# Fitting a nanobody to 5-oxoprolinase subunit B

A protein surface that mixes hydrophobic and charged groups poses a problem for a binder. Covering nonpolar side chains is favorable, but covering a charge strips away water that a polar partner must replace. The site considered here, on 5-oxoprolinase subunit B from Rhodobacterales, presented such a mixture to a 126-residue nanobody. All structures and binding effects were computed rather than measured.

Target sequence: MRHPQADRFPELCPFGMDGFLVRFALGFSEQANRAARDFGAEAARLPGVCEVVPALASVQIRLDLAQVDRAQGAAALRGLIRERDWLDRAEVRAQRCWHLPISFDGDDAPGLAQAAAKTGLGEAAAVAQILDARPRILAIGFAPGQPYLGLLPRPWDFPRRDSLADVPAGALTVAIRQLVLFANPSPTGWLQIARTAFRPFQPEADDPMPLRPGDMIRFHRISAAERLTLAESGDMGGARLEYLT

Starting nanobody: EVQLVESGGGLVQPGGSLRLSCAASGRTLSLLDMAWFRQAPGQEREFVAGIDLIDDSTLYADSVRGRFTNSRDNSKNTLYLQMNSLRAEDTAVYYCAAETRLYFLLGVRPEDYDYWGQGTLVTVSS

Predicted starting complex, target first:
């Protein structure tokens, strides 16, 4: 459903006792996702903002109520909303690319055959599309450090299942042209097509959530045996960061 | 602000049916997901069924799949849970929950939801 003039996006909504949610659309769009990230970056500079969590089409903003009250925070956020047309912005090139080793072997990919069938590709072609994709991190959330990636090519535009299956930590799952890398064991309606040794949340590290919204991901195929070896080597699981020019 | 009020709980015999309702009020246009959870005595809240309010796609726990149907009436801001073929193990307090952030995952854990109703008791007993 579309209601562009009557709804007046972006919309400022109360959220919890100490914060707000700024929404840029009812559903996902690349424009709303960019707007959420861009707005979040600027909102983080406002006095009294202590946490900013961009999501797929919205951004959660938490205030330190010892510095500002809710009315002051709301006024600042409304001012920022008015400063720009947040939805009319050009795509920004990725600044960082993560190289993630992933395994499609056996128990690492229990949903691969089903996902490939849904795409109308053979399994080898489906795997090749994932390996050739350069998705962007659209949001981090649901669990600490957990990335949502997209968009995949159009054959991956299929709905999640209406039933749950358990996936392990490191599961790479697919639906609706997107991937989710699960930080923790979870039930999900998404199809697990691969697994990584990389841990998105590393509480003992200097940077405990190394992934950032807007980062590009590049996948590299490994065996299940290699994944297990990389898991023993540390929380990066063989992931490496490249800065792009 | 969002408020959720459940209704429709009660006593029913095994094999019977019951329909739960969750009425949402307040800033309901900001809601993106709703779900039903349940809690039996001595147990943690467990996911029962969820619905994405944008595209109406649904998700069910295996224990209820095929017996329970999640649906909604947009004109009344009401979520329904139709429960058929009820069993003694379905006895629990049923909670409606909602959240406003778009993560593409229908949340299946209580901490994924920002708003909760008071609960409605369902007892399945012969």
């Amino acid at each position: 459903m579309r209601h562009p003039q009557a709804d007046r996006f972006p919309e400022l909504c109360p959220f919890g006792m100490d914060g707000f949610l700024v929404r840029f659309a009812l559903g996902f769009s690349e424009q709303a996702n960019r707007a959420a990230r861009d707005f979040g970056a600027e909102a983080a500079r406002l006095p009294g903002v202590c946490e900013v969590v961009p999501a797929l089409a919205s951004v959660q903003i938490r205030l330190d109520l010892a510095q500002v009250d809710r009315a002051q925070g709301a006024a600042a956020l409304r001012g920022l909303i008015r400063e720009r047309d947040w939805l009319d912005r050009a795509e920004v090139r990725a600044q960082r690319c993560w190289h993630l080793p992933i395994s499609f072997d056996g128990d690492d990919a229990p949903g691969l055959a089903q996902a490939a069938a849904k795409t109308g590709l053979g399994e080898a072609a489906a795997v090749a599309q994932i390996l050739d994709a350069r998705p962007r991190i659209l949001a981090i959330g649901f669990a600490p450090g957990q990335p949502y990636l997209g968009l995949l090519p159009r054959p991956w535009d299929f709905p999640r299942r209406d039933s749950l299956a358990d996936v392990p930590a490191g599961a790479l799952t697919v639906a609706i042209r997107q991937l989710v890398l699960f930080a923790n064991p979870s039930p999900t309606g998404w199809l697990q097509i691969a697994r990584t040794a990389f841990r998105p949340f590393q509480p003992e590290a200097d940077d405990p959530m190394p992934l950032r919204p807007g980062d590009m991901i590049r996948f590299h195929r490994i065996s299940a045996a290699e994944r297990l070896t990389l898991a023993e080597s540390g929380d990066m699981g063989g992931a490496r960061l490249e800065y792009l020019t | 602000e969002v408020q959720l009020v459940e209704s429709g709980g009660g006593l029913v015999q095994p094999g019977g049916s019951l329909r739960l309702s969750c009425a949402a009020s307040g800033r309901t246009l900001s809601l993106l997901d709703m779900a039903w959870f349940r809690q039996a005595p001595g147990q943690e809240r467990e996911f029962v069924a969820g619905i994405d309010l944008i595209d109406d796609s649904t998700l069910y726990a295996d224990s209820v799949r095929g017996r329970f149907t999640n649906s909604r009436d947009n004109s009344k801001n009401t979520l329904y849970l139709q429960m058929n073929s009820l069993r003694a193990e379905d006895t629990a307090v049923y909670y409606c929950a909602a959240e406003t952030r778009l993560y593409f995952l229908l949340g299946v854990r209580p901490e994924d939801y920002d708003y909760w109703g008071q609960g409605t008791l369902v007892t399945v007993s012969s």

Residues are numbered sequentially along each chain, not by an antibody scheme. Each variant was built on the running best, initially the starting nanobody.

## Asp112 to Leu

Asp112, in the binder's CDR3 loop, lay against target Phe142. The binder bearing Leu here was predicted to underperform the running best. No reliable complex emerged to explain why, although leucine might have seemed a natural partner for an aromatic ring.

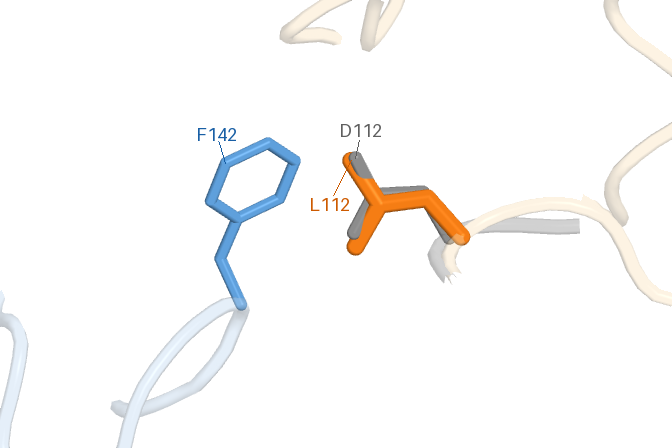
Asp112 to Leu is shown beside target Phe142, with the old side chain gray, the new one orange and the target blue. Only one of the repeated predictions is pictured each time, with dashes for its possible hydrogen bonds; the text goes by what most predictions agree on, which may be fewer bonds.

## Leu102 to Ile

Leu102 in CDR3 rested on target Leu56, and their backbones shared a hydrogen bond. What the Ile variant did to predicted binding was reduce it greatly. Its placement on the target was uncertain. Isoleucine branches closer to the main chain than leucine and may have disturbed the backbone pairing.

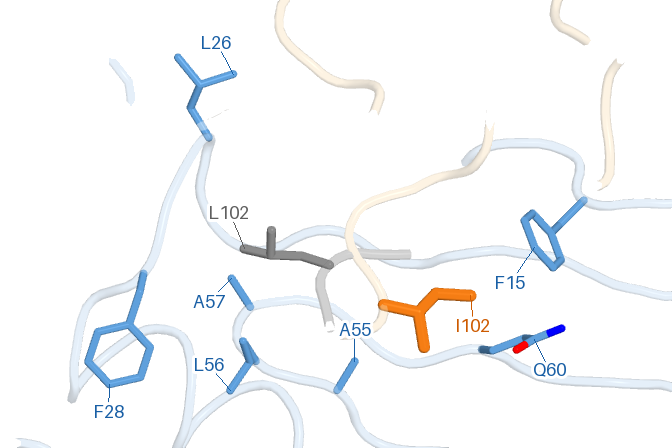
Leu102 to Ile is shown among target residues including Ala55, Leu56 and Ala57.

## Thr58 to Trp

Here Thr58, a CDR2 residue that grazed target Arg161 and Asp162, was replaced by Trp. Modelled binding was sharply diminished. No dependable binding geometry was found, perhaps because the large indole did not fit at this position.

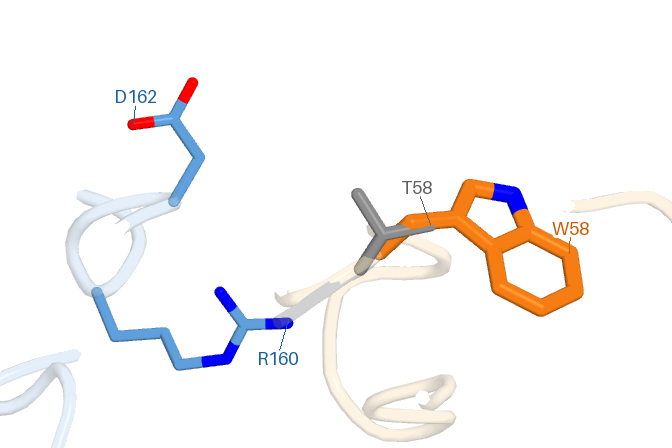
Thr58 to Trp is shown near target Arg160 and Asp162.

## Leu105 to Gly

Leu105 in CDR3 sat among target Phe142, Tyr148, Phe182 and Trp190. With the running best as the baseline, mutation to Gly lowered predicted affinity steeply. The complex could not be modelled with confidence. Removing the side chain probably left this aromatic pocket empty and loosened the loop.

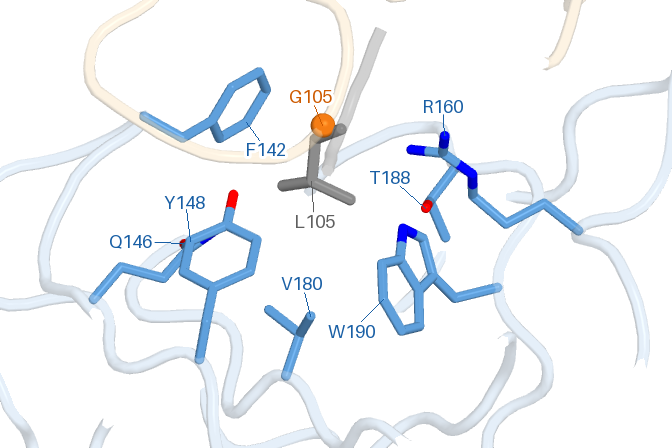
Leu105 to Gly is shown with target residues including Phe142, Tyr148 and Trp190.

## Asp114 to Gly

Asp114 in CDR3 contacted target Phe15. For the modelled complex, its mutation to Gly was an affinity-reducing change. The new contacts were uncertain, but lost packing or a more flexible loop base could have been responsible.

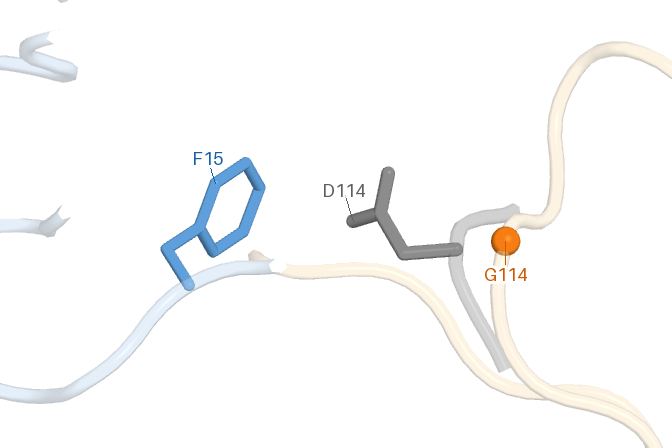
Asp114 to Gly is shown beside target Phe15.

## Arg27 to Glu

Arg27 in CDR1 leaned on target Pro14. The binder bearing Glu here was predicted to outperform the running best by a wide margin, and the mutation was carried forward.

Glu27 still touched Pro14, while binder Phe104 gained a backbone hydrogen bond to target Arg160. The local contact did not explain so large a gain. Reversing the charge may have suited a target surface bearing several arginines.

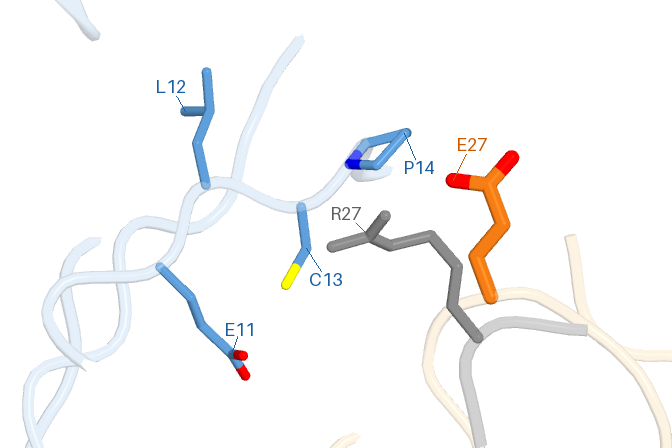
Arg27 to Glu is shown with target Glu11, Leu12, Cys13 and Pro14.

## Leu105 to Pro

Binder Leu105, still surrounded by target Phe142, Tyr148, Phe182 and Trp190, was changed to Pro. The effect on computed binding was a large reduction, and no trustworthy complex resulted. Like glycine, proline lacks leucine's reach and alters backbone preferences, so both probably failed to fill the pocket.

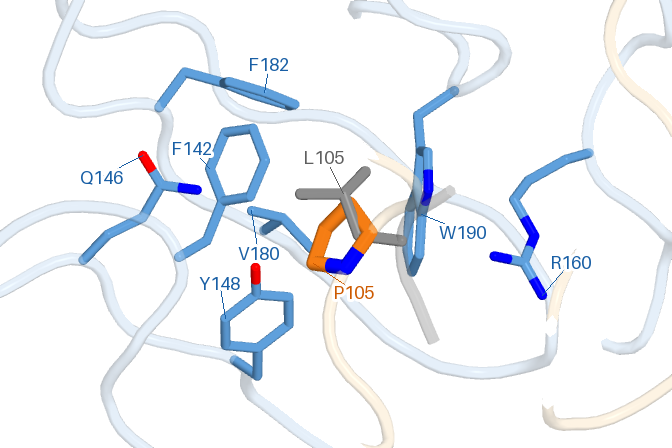
Leu105 to Pro is shown with target residues including Phe142, Tyr148, Phe182 and Trp190.

## Ser57 to Tyr and Arg101 to Glu

Here two mutations were examined together, Ser57 to Tyr in CDR2 and Arg101 to Glu in CDR3. Ser57 hydrogen-bonded to target Arg160, whereas Arg101 by now had no persistent target contact. Predicted binding was enhanced, and both mutations were kept.

Tyr57 lay against target Arg160 and Arg161 and hydrogen-bonded to the latter's backbone. Glu101 found no steady partner. The broader aromatic contact, the more negative charge or both may have helped, but neither mutation was tested alone.

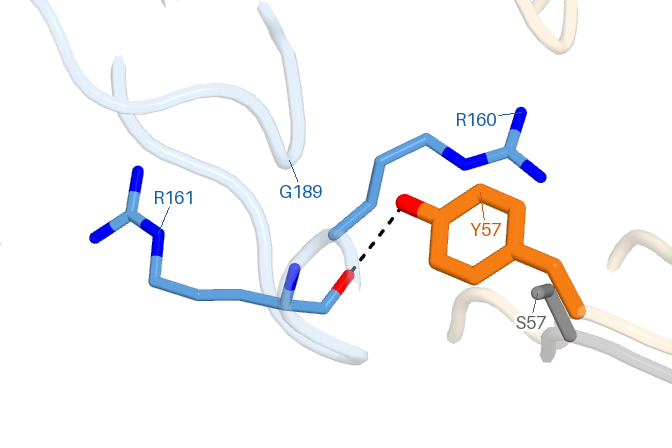
Ser57 to Tyr is shown with target Arg160, Arg161 and Gly189.

## Ser30 to Lys and Tyr103 to Phe

Ser30 in CDR1 brushed target Arg23, and Tyr103 in CDR3 covered target Gly141 and Phe142. Against the running best, changing them to Lys and Phe, respectively, lowered predicted affinity.

Lys30 remained at the fringe of Arg23, and Phe103 touched target Gly141 and Tyr148. Neighboring contacts rearranged, and binder Arg109 lost a hydrogen bond to the backbone of target Pro185. Either the positive charge near Arg23 or the missing hydroxyl could have been costly.

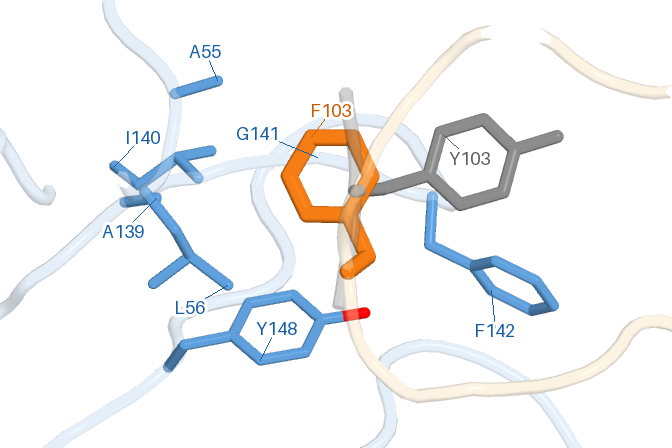
Tyr103 to Phe is shown with target residues including Gly141, Phe142 and Tyr148.

## Phe104 to Ser

Phe104 in CDR3 rested against target Leu56. In the computed complex, its mutation to Ser was an affinity-enhancing change, and this variant became the running best.

Ser104 hydrogen-bonded to target Gln178, touched Trp190 and bonded through its backbone to Arg160. Binder Tyr60 gained packing against target Asp162, although binder Arg109 lost its bond to target Pro185. A small hydroxyl-bearing side chain probably suited this partly polar spot better than a phenyl ring.

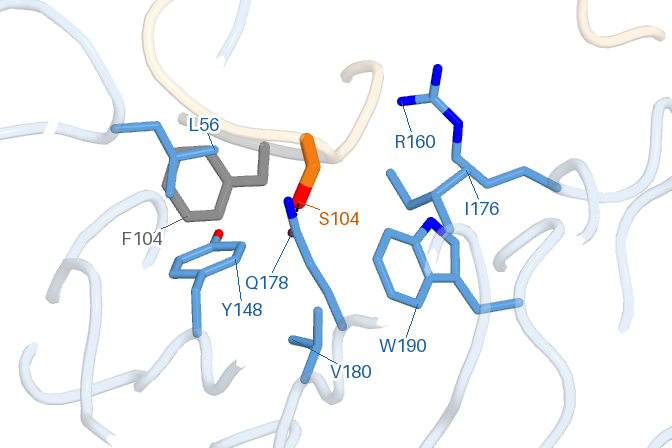
Phe104 to Ser is shown with target residues including Leu56, Arg160, Gln178 and Trp190.

## Leu29 to Arg

Leu29 in CDR1 made only glancing contact with target Glu11 and Arg23. The binder bearing Arg here was predicted to fall far short of the running best.

Arg29 formed a salt bridge with Glu11 and a backbone hydrogen bond to Arg23, but it also approached target Arg8. Binder Tyr60 lost its packing against target Asp162. Repulsion from Arg8, or loss of a leucine that supported the loop, may have outweighed the new bonds.

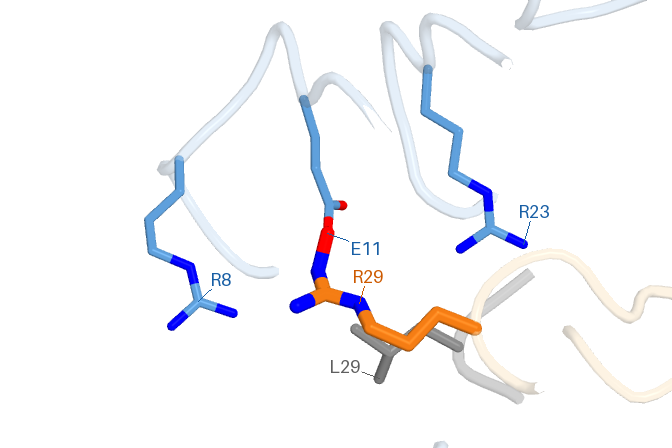
Leu29 to Arg is shown with target Arg8, Glu11 and Arg23.

## Ser104 to Tyr and Gly107 to Tyr

In CDR3, Ser104 engaged target Arg160, Gln178 and Trp190, while Gly107 skimmed target Phe142. What Tyr at both positions did to predicted binding was reduce it.

Tyr104 kept serine's hydrogen-bond partners and added packing that included target Leu56 and Ile176. Tyr107 covered target Gly141 and Phe142 and bonded to the latter's backbone. However, the binder shifted, gaining CDR1 contacts but losing others, including the backbone bond between its Leu102 and target Leu56. The added bulk, from either ring or both, may have displaced a better arrangement.

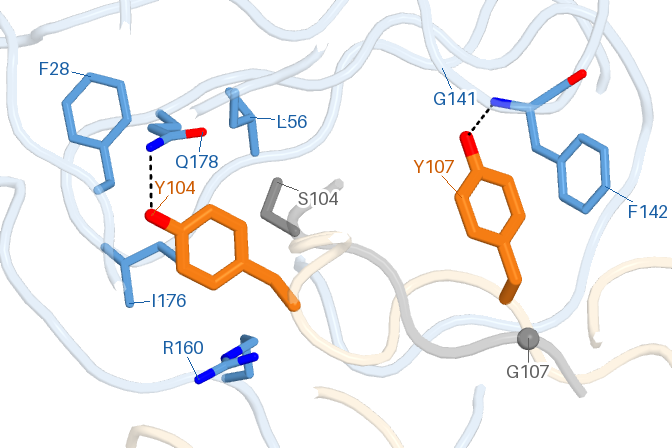
Ser104 to Tyr and Gly107 to Tyr are shown with target residues including Leu56, Phe142, Arg160 and Gln178.

## Gly107 to Phe and Val108 to Phe

Here two CDR3 residues became Phe: Gly107, which just reached target Phe142, and Val108, which nestled against target Leu164 and Pro187. Computed binding was greatly diminished, and the binder could not be placed reliably. Crowding was plausible, as in the other variant with a ring at 107, but that position was never changed alone.

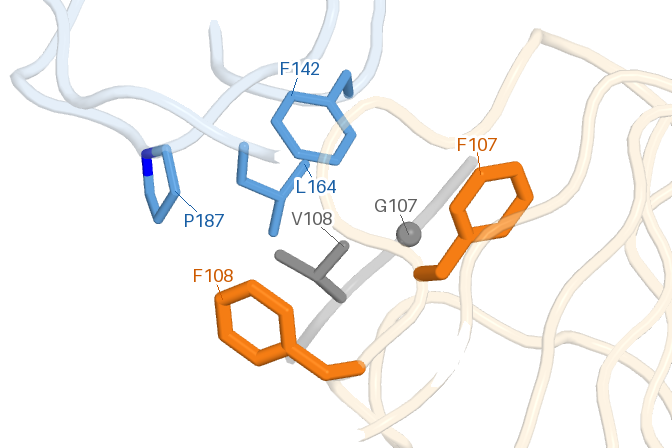
Gly107 to Phe and Val108 to Phe are shown with target Phe142, Leu164 and Pro187.

## Leu32 to Ile

Leu32 in CDR1 lightly touched target Arg23. With the running best as the baseline, mutation to Ile lowered expected affinity sharply.

Ile32 made no lasting target contact, and binder Tyr60 lost its packing against target Asp162. These small changes hardly explained the result, suggesting that leucine helped shape the binder's own loops.

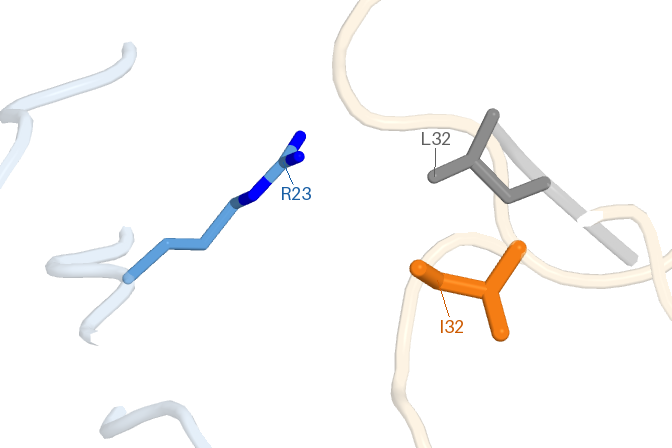
Leu32 to Ile is shown beside target Arg23.

## Leu32 to Asp

Binder Leu32, at the edge of target Arg23, was next replaced by Asp. For the modelled complex, this was an affinity-reducing change.

Asp32 formed a salt bridge with Arg23, and binder Leu102 gained packing. However, binder Tyr60 and Val108 lost packing against target Asp162 and Leu164, respectively. The charge pair may have partly offset the loss of leucine's shape, making Asp less damaging than Ile.

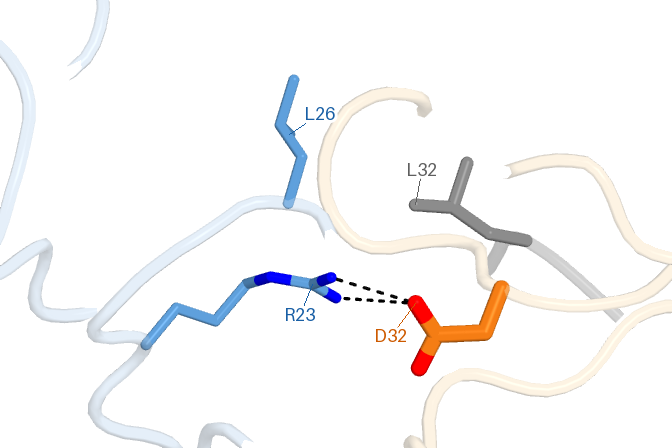
Leu32 to Asp is shown with target Arg23 and Leu26.

## The resulting design

The best design combined Arg27 to Glu, Ser57 to Tyr, Arg101 to Glu and Phe104 to Ser. It was predicted to bind far better than the starting nanobody, with a confidently modelled interface.

Final sequence: EVQLVESGGGLVQPGGSLRLSCAASGETLSLLDMAWFRQAPGQEREFVAGIDLIDDYTLYADSVRGRFTNSRDNSKNTLYLQMNSLRAEDTAVYYCAAETELYSLLGVRPEDYDYWGQGTLVTVSS

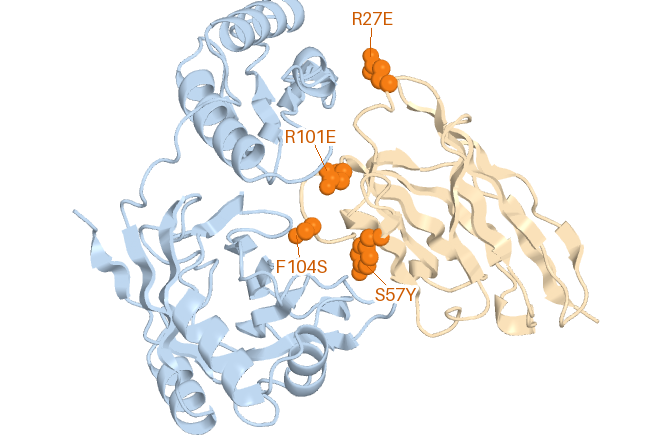
The final complex is shown with the target pale blue, the binder pale orange and the mutated side chains as orange spheres.

## What this target wants from a binder

The predictions favored a hydrophobic CDR3 core, with Leu105 in the target's aromatic pocket, Leu102 paired with the backbone of target Leu56, Tyr103 beside target Phe142 and Tyr148, and Val108 against target Leu164 and Pro187. Within this loop, position 104 favored a small polar side chain able to bond to target Gln178.

A second patch engaged the target loop from Arg160 to Leu164. Binder Asp55 and Arg65 formed salt bridges, Tyr57 and Tyr60 supplied hydrogen bonds, and Phe47 and Leu59 added packing. The predictions also favored Glu over Arg at binder position 27, and Tyr57 with Glu101 as a pair.

They disfavored replacing the binder's leucines at 29, 32, 102 and 105 or its aspartates at 112 and 114, as well as combining Lys30 with Phe103. Variants adding large rings at 58 or around 107 and 108 also fared worse. New salt bridges and extra contacts did not improve predicted binding in the variants that gained them by replacing a CDR1 leucine or shifting the binder on its site.